# Side-chain preferences of a nanobody against a bacterial RNase A-like domain

The nanobody in this study covered a face of β-strands, together with bordering loops and a little helix, on an RNase A-like domain-containing protein from *Pandoraea pulmonicola*. All structures and binding effects described here were predicted by computation, and none is an experimental observation.

Target sequence: MSEEDLANRLATSNVSSASTFADRATAETAVSAAVNSNKPAIQSYLSGKSSGYLAIEYTSPTPVGTSLNRGATSATSVNNVRVVITKDPTMSTSYRIVTGYPYQ

Starting nanobody: QVQLVESGGGLVQAGGSLRLSCAASGSTSSIDIMGWYRQAPGKERELVAAIIFDTDNTYYADSVKGRFTISRDNAKNTVYLQMNSLKPEDTAVYYCAAALRNSTSEYWGQGTQVTVSS

A model of the two together, with the target as the first chain:
């Protein structure tokens, strides 16, 4: 996804940033690392009372994608990954990944 | 500090359609994700559809793919759930939910009943 595509997302929404992973392999690695780095938080979420989403975060030692913040003139390379999960008792893990994206 | 107001639920015959709306107000600039959960009697609340504000990506539960469409008003913090080809198993209370970036707080609407009769 290009910087122009990120700018178009900002122009058509009210969010603070638009972002994209460098490629699919990078996305898969980053999402896996986020899950593996947050296993205690995921276990606490699964055993707790929440009925909604859990967002978990991971900072990669290398860049994972780009982000264009609202008000910025150009996209930046970013190392942070956010993954959103929800409870799903039909999965062997008891949760399902809703999405993952890089952020600044 | 976010309030969610749902509308559009009701009674419809199988094969019919409904459109749910959820308007967010208050401290909305940090909203990261909005979506719809549903809870049928005797079942756990499940995520039906969600839209991620940063990426425009959507999520759908397998049971509703191809029948339901989530969308948002580009200029507002309002999401819609177009529900087509409704089935009796879609009968549930539908809840709008929002999560903010960098917050552990959950925000929920009061729920709107959708009843699909055969």
């Amino acid at each position: 996804m290009s910087e122009e595509d990120l700018a178009n997302r900002l122009a058509t929404s009210n969010v603070s940033s638009a972002s994209t992973f460098a490629d699919r392999a990078t996305a898969e690695t980053a999402v896996s690392a986020a899950v593996n780095s947050n296993k205690p938080a995921i276990q606490s979420y699964l055993s707790g009372k929440s009925s909604g989403y859990l967002a978990i975060e991971y900072t990669s030692p290398t860049p994972v994608g780009t982000s264009l913040n609202r008000g910025a003139t150009s996209a930046t390379s970013v190392n942070n990954v956010r993954v959103v999960i929800t409870k799903d008792p039909t999965m062997s893990t008891s949760y399902r990944i809703v999405t993952g994206y890089p952020y600044q | 500090q976010v309030q969610l107001v749902e509308s559009g639920g009701g009674l419809v015959q199988a094969g019919g359609s409904l459109r749910l709306s959820c308007a967010a107000s208050g401290s909305t600039s940090s909203i990261d994700i909005m979506g719809w959960y549903r809870q049928a009697p005797g079942k756990e609340r499940e995520l039906v559809a969600a839209i991620i504000f940063d990426t425009d990506n959507t999520y759908y539960a397998d049971s509703v793919k191809g029948r339901f469409t989530i969308s948002r008003d580009n200029a507002k913090n309002t999401v819609y759930l177009q529900m087509n080809s409704l089935k009796p198993e879609d009968t549930a209370v539908y809840y709008c939910a929002a999560a903010l970036r960098n917050s552990t707080s959950e925000y929920w609407g009061q729920g709107t009943q959708v009843t699909v009769s055969s």

Numbering runs sequentially along each chain and follows no antibody scheme. At the outset, the binder's CDR1, CDR3 and framework surrounded the target's loop residue Tyr53, while CDR2 lay along the strand running from target Arg96 to Tyr101. Each design was made from, and compared with, the baseline, meaning the best sequence up to that point. All substitutions were in the binder.

## Target Tyr53 and the Arg96 strand

Met34→Val, in CDR1, left predicted affinity essentially unchanged. Both side chains only grazed target Tyr53, suggesting a minor role in recognition. The backbone of binder Ala97 gained a hydrogen bond to that tyrosine without evident benefit, and methionine was retained.

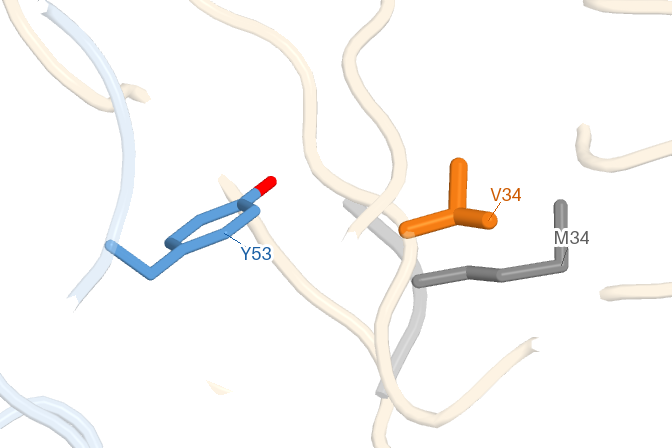
Met34→Val beside target Tyr53, with the old side chain gray, the new one orange and the target blue, as in all close-ups. Dashes in these pictures mark polar contacts in a single prediction; the text follows the consensus of the predictions, so the two can differ.

With Ala97→Met, in CDR3, predicted affinity fell. The alanine had rested against target Tyr53, where a longer side chain may have lacked room. The variant could not be placed reliably on the target, so crowding remained an inference, and alanine stayed.

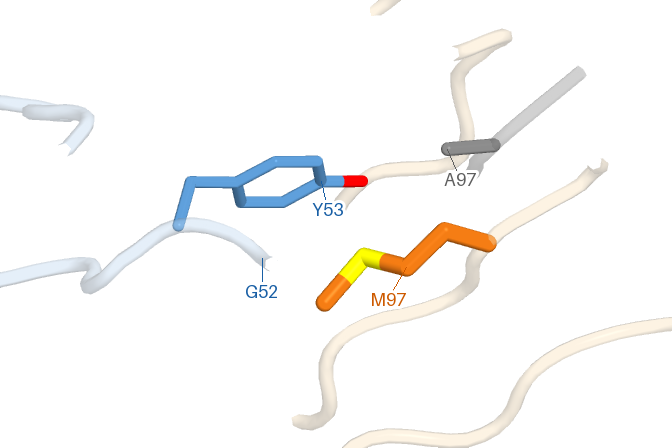
Ala97→Met with target Gly52 and Tyr53.

Tyr59→His, in CDR2, gave a predicted loss. Tyrosine had lain against target Arg96 and Val98 and hydrogen-bonded to the arginine. The smaller, more polar histidine ring might have covered this patch less well, although no dependable binding geometry emerged to show it. The baseline stood.

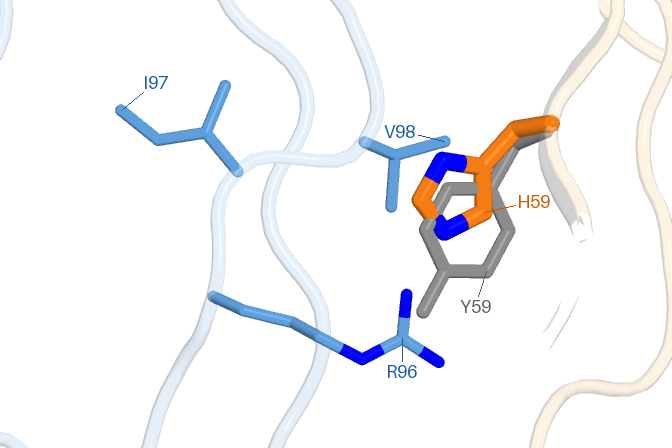
Tyr59→His with target Arg96, Ile97 and Val98.

Predicted affinity fell sharply with Gly35→Arg in CDR1, and the design was discarded. The glycine backbone had formed a hydrogen bond to target Tyr53, an approach probably too close to accommodate a long, charged side chain. The variant's position on the target was uncertain.

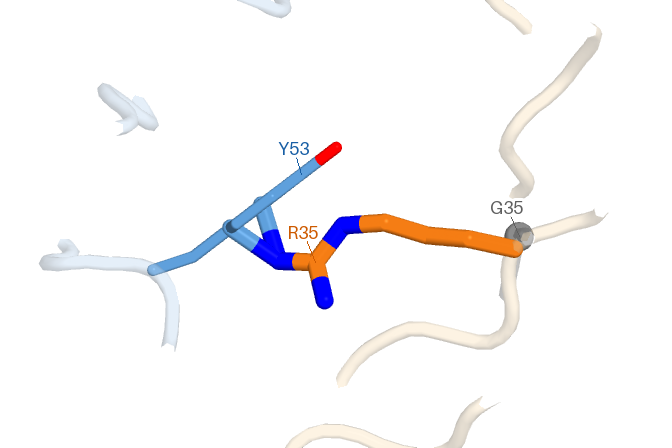
Gly35→Arg with target Tyr53.

Combining Tyr59→Gln in CDR2 with Glu106→His in CDR3 produced a large predicted loss. The pair removed both the aromatic ring over target Arg96 and Val98 and the glutamate that had hydrogen-bonded to target Ser50. With no trustworthy model of the complex, the loss could not be apportioned, and neither substitution was kept.

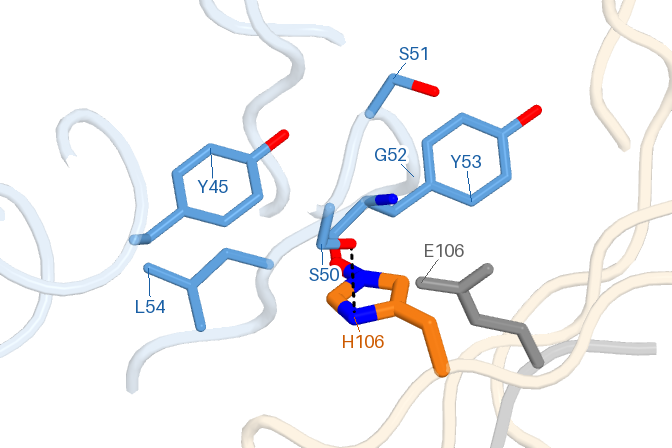
Glu106→His with target Tyr45 and the stretch from Ser50 to Leu54.

## The CDR3 edge

Thr104→Arg raised predicted affinity and entered the baseline. Threonine had made no persistent contact with the target, whereas the longer arginine just reached target Ala41 and Leu54. Such marginal contacts did not by themselves explain the gain.

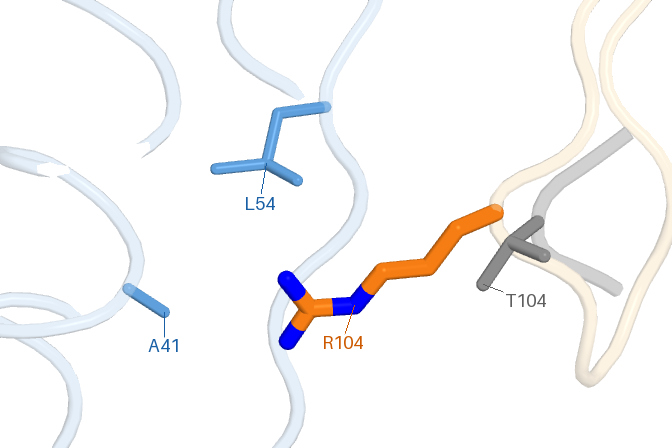
Thr104→Arg with target Ala41 and Leu54.

Glu106→Asn brought a predicted gain and was carried forward. Glutamate had hydrogen-bonded to target Ser50 and the Gly52 backbone. Asparagine instead lay against target Gly52 and Tyr53 and bonded to the Tyr53 backbone, so a shorter, neutral amide appeared to fit this loop more closely.

Elsewhere, binder Arg45 met target Ser51, the backbone of binder Arg101 bonded to target Arg82, and binder Asp32 settled against target Tyr101. Binder Thr55 and Asn74 lost contact with target Tyr101 and Asn14, respectively.

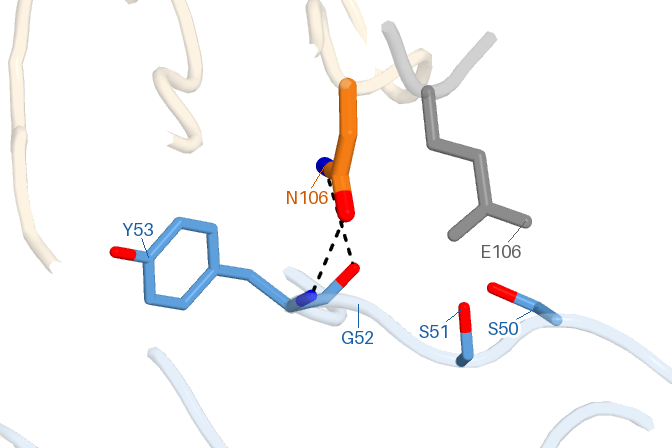
Glu106→Asn with target Ser50, Ser51, Gly52 and Tyr53.

## The face of the sheet

When Tyr59→Phe in CDR2 was paired with Ala99→Leu in CDR3, predicted affinity rose, and both joined the baseline. Phenylalanine preserved the ring's contact with target Arg96 and Val98. Leucine pressed against target Tyr53 and Val84, where alanine had only brushed the tyrosine, and plausibly buried more nonpolar surface.

Binder Asp54 also took over the salt bridge to target Arg9 from binder Asp56, while engaging target Ala18 and the Ser19 backbone. The gain could not be assigned to either substitution alone.

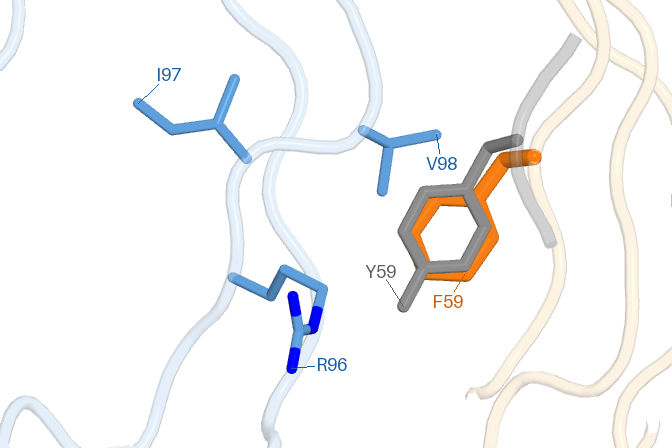
Tyr59→Phe with target Arg96, Ile97 and Val98.

Met34→Leu made no appreciable difference to predicted affinity. Like methionine and valine, leucine scarcely reached target Tyr53. Binder Asp54 and Thr55 lost their contacts with target Arg9 at no apparent cost, and methionine again remained.

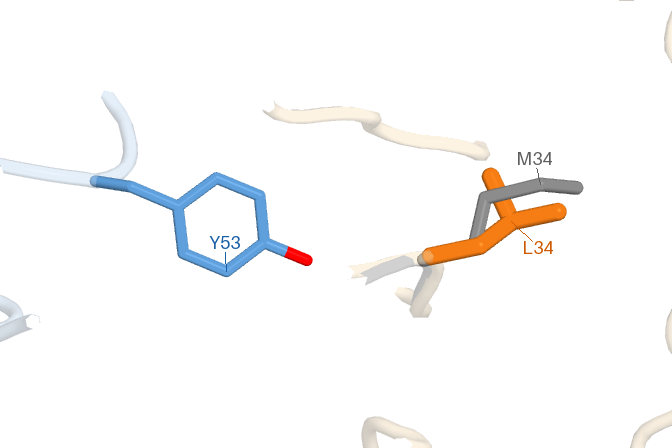
Met34→Leu with target Tyr53.

A predicted gain followed Ile33→Pro in CDR1 together with Ile52→Asp in CDR2, and the pair was adopted. Isoleucine at position 33 had contacted target Tyr53, whereas the compact proline ring also met Val84 and Thr99. At position 52, aspartate replaced nonpolar contact with target Thr99 by a hydrogen bond, a suitable pairing for a hydroxyl-bearing side chain.

Binder Arg101 came to rest on target Tyr101, while binder Asp32 lost its hydrogen bond there and binder Thr55 left target Arg9. The two substitutions' separate contributions were unresolved.

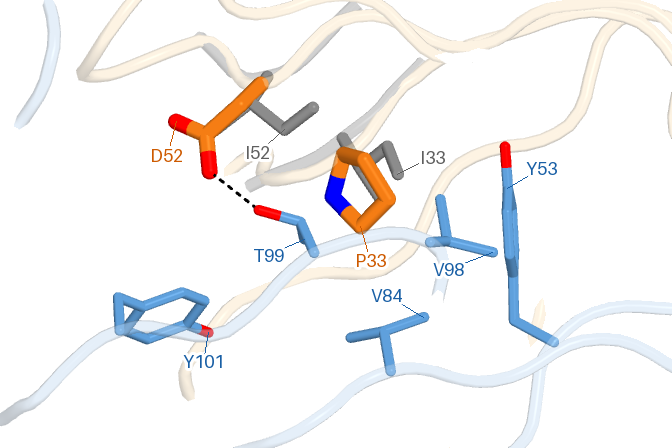
Ile33→Pro and Ile52→Asp with target Tyr53, Val84, Val98, Thr99 and Tyr101.

Pro33→Tyr with Asn106→Leu caused a steep fall in predicted affinity and was rejected. Tyrosine may have been too bulky for the space among target Tyr53, Val84 and Thr99, and a leucine side chain could not reproduce asparagine's hydrogen bond to the Tyr53 backbone. Either might have mattered, but no reliable arrangement of the complex was obtained.

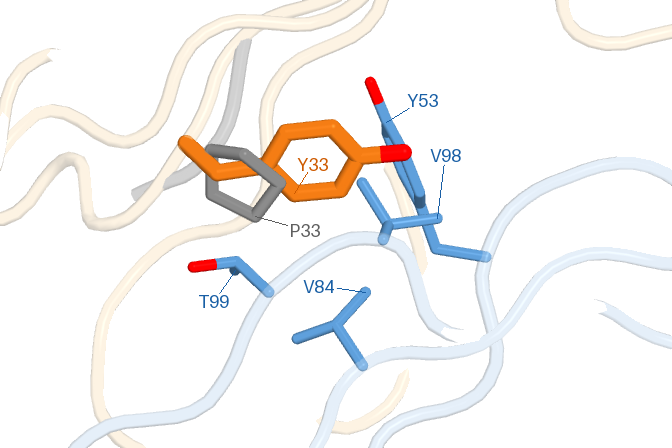
Pro33→Tyr, laid onto the earlier design's pose, with target Tyr53, Val84, Val98 and Thr99.

For Pro33→Trp with Asp52→Pro, the predicted loss was large, and the baseline was unchanged. Tryptophan still contacted target Tyr53 and Val84 but not Thr99, while the new proline touched Thr99 without hydrogen-bonding to it.

Binder Gly35 and Leu47 lost their hold on target Tyr53, and binder Tyr37 its bond to the target's Gly52 backbone, suggesting that the center of the interface had been disturbed. New contacts, including a salt bridge from binder Asp32 to target Arg82, evidently did not compensate.

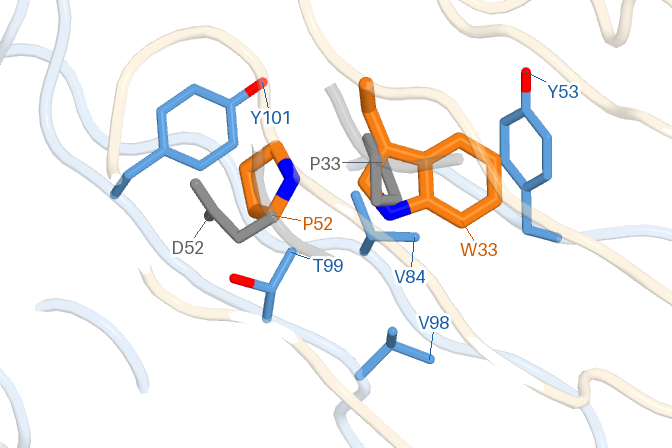
Pro33→Trp and Asp52→Pro with target Tyr53, Val84, Val98, Thr99 and Tyr101.

## The Ser13–Ser16 loop and the adjoining sheet

Ser29→Asn in CDR1, combined with the reversion Phe59→Tyr, lowered predicted affinity substantially, and neither was kept. Asparagine preserved the backbone-to-backbone hydrogen bond with target Ser16 but lost serine's additional bond to that residue. Tyrosine hydrogen-bonded to target Arg96 but gave up Val98.

Binder Leu47 also left target Val98, although binder Pro33 reached it, and binder Asp54 withdrew from target Ala18 and Ser19. These shifts suggested a less favorable seating on the sheet, without identifying which substitution caused it.

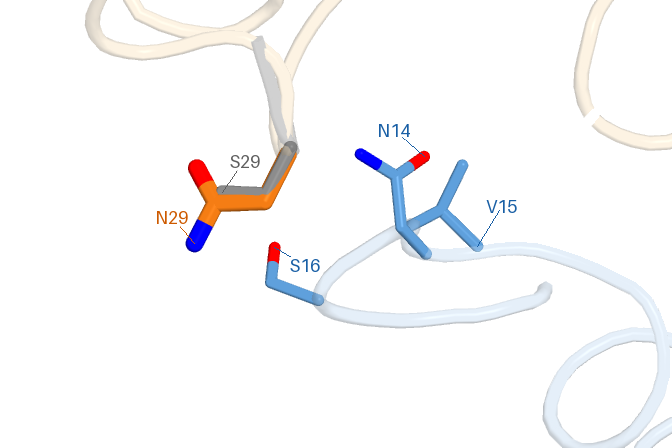
Ser29→Asn with target Asn14, Val15 and Ser16.

Predicted affinity rose with Phe53→Leu in the binder's CDR2, which was taken into the baseline. Phenylalanine had skimmed target Val15, and leucine lightly touched both Ser13 and Val15. The backbone of binder Tyr60 gained a hydrogen bond to target Arg96, while binder Ser29 lost one to target Ser16. The smaller side chain may have eased the fit, but the contacts offered no clear explanation.

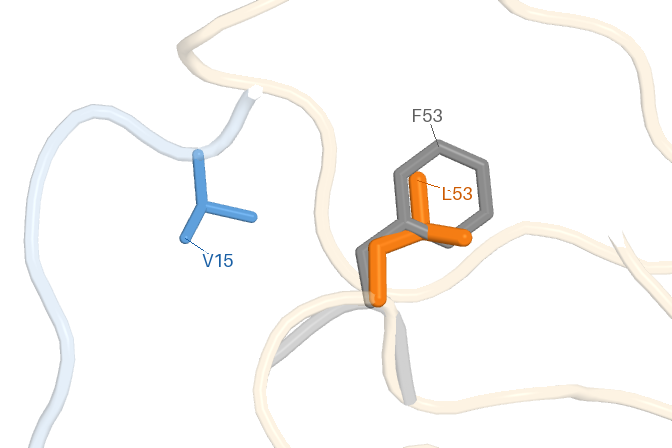
Phe53→Leu with target Val15.

Ile31→Tyr and Pro33→Val, both in CDR1, together gave a large predicted loss and were set aside. Tyrosine made no lasting contact where isoleucine had grazed target Val15, and valine retained target Tyr53 and Val84 but missed Thr99.

The backbone bonds from binder Ser29 to target Ser16 and from binder Tyr60 to target Arg96 disappeared. As with tryptophan at position 33, binder Asp32 formed a salt bridge with target Arg82, here also engaging target Tyr101, without rescuing the design.

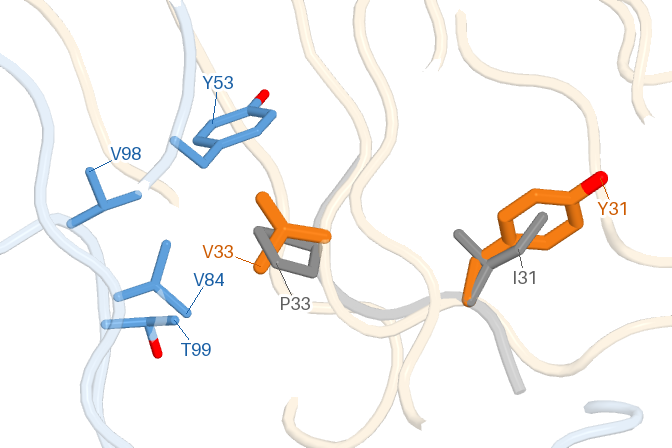
Pro33→Val and Ile31→Tyr with target Tyr53, Val84, Val98 and Thr99.

Under Ser29→Met, predicted affinity held about level. Methionine kept the backbone pairing and contact with target Ser16 and extended to target Asn14 and Arg70, while binder Tyr60 lost its bond to target Arg96. The broader contact brought no net advantage, so serine was retained.

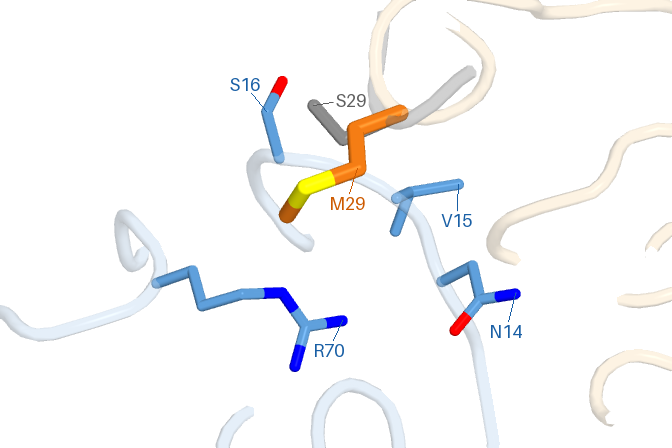
Ser29→Met with target Asn14, Val15, Ser16 and Arg70.

## The interface as a whole

The best design carried Ile33→Pro, Ile52→Asp, Phe53→Leu, Tyr59→Phe, Ala99→Leu, Thr104→Arg and Glu106→Asn. Its predicted affinity was far above that of the starting nanobody, and its interface was modelled with confidence.

Final nanobody: QVQLVESGGGLVQAGGSLRLSCAASGSTSSIDPMGWYRQAPGKERELVAAIDLDTDNTFYADSVKGRFTISRDNAKNTVYLQMNSLKPEDTAVYYCAALLRNSRSNYWGQGTQVTVSS

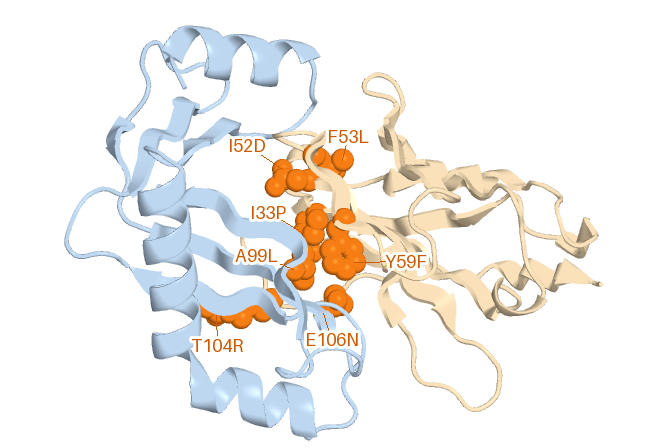
The final complex, with the target pale blue, the binder pale orange and side chains differing from the start shown as orange spheres.

The predictions favored a close enclosure of target Tyr53 and its neighbors. On the binder, this meant small residues at Gly35 and Ala97, compact nonpolar side chains at Pro33 and Leu99, and a short amide at Asn106 to bond with the target backbone. The framework residues Tyr37, Leu47 and Trp108 completed this region, although they were never varied.

Around that center, the models favored a nonpolar aromatic ring at binder position 59 over target Arg96 and Val98, a hydrogen-bonding aspartate at 52 facing target Thr99, and leucine over phenylalanine at 53. In the final model, binder Asp54, Asp62 and Arg104 formed salt bridges with target Arg9, Arg96 and Glu57, respectively. Binder position 34 tolerated each hydrophobic residue tried, and position 29 accepted methionine.

The predictions argued against long side chains at binder positions 35 and 97 and against histidine at 59. They also disfavored replacing Pro33, especially with a large aromatic, using glutamine at 59, or losing the polar groups at 52 and 106, although this evidence, like the support for Pro33, Asp52, Phe59 and Leu99, came from paired substitutions.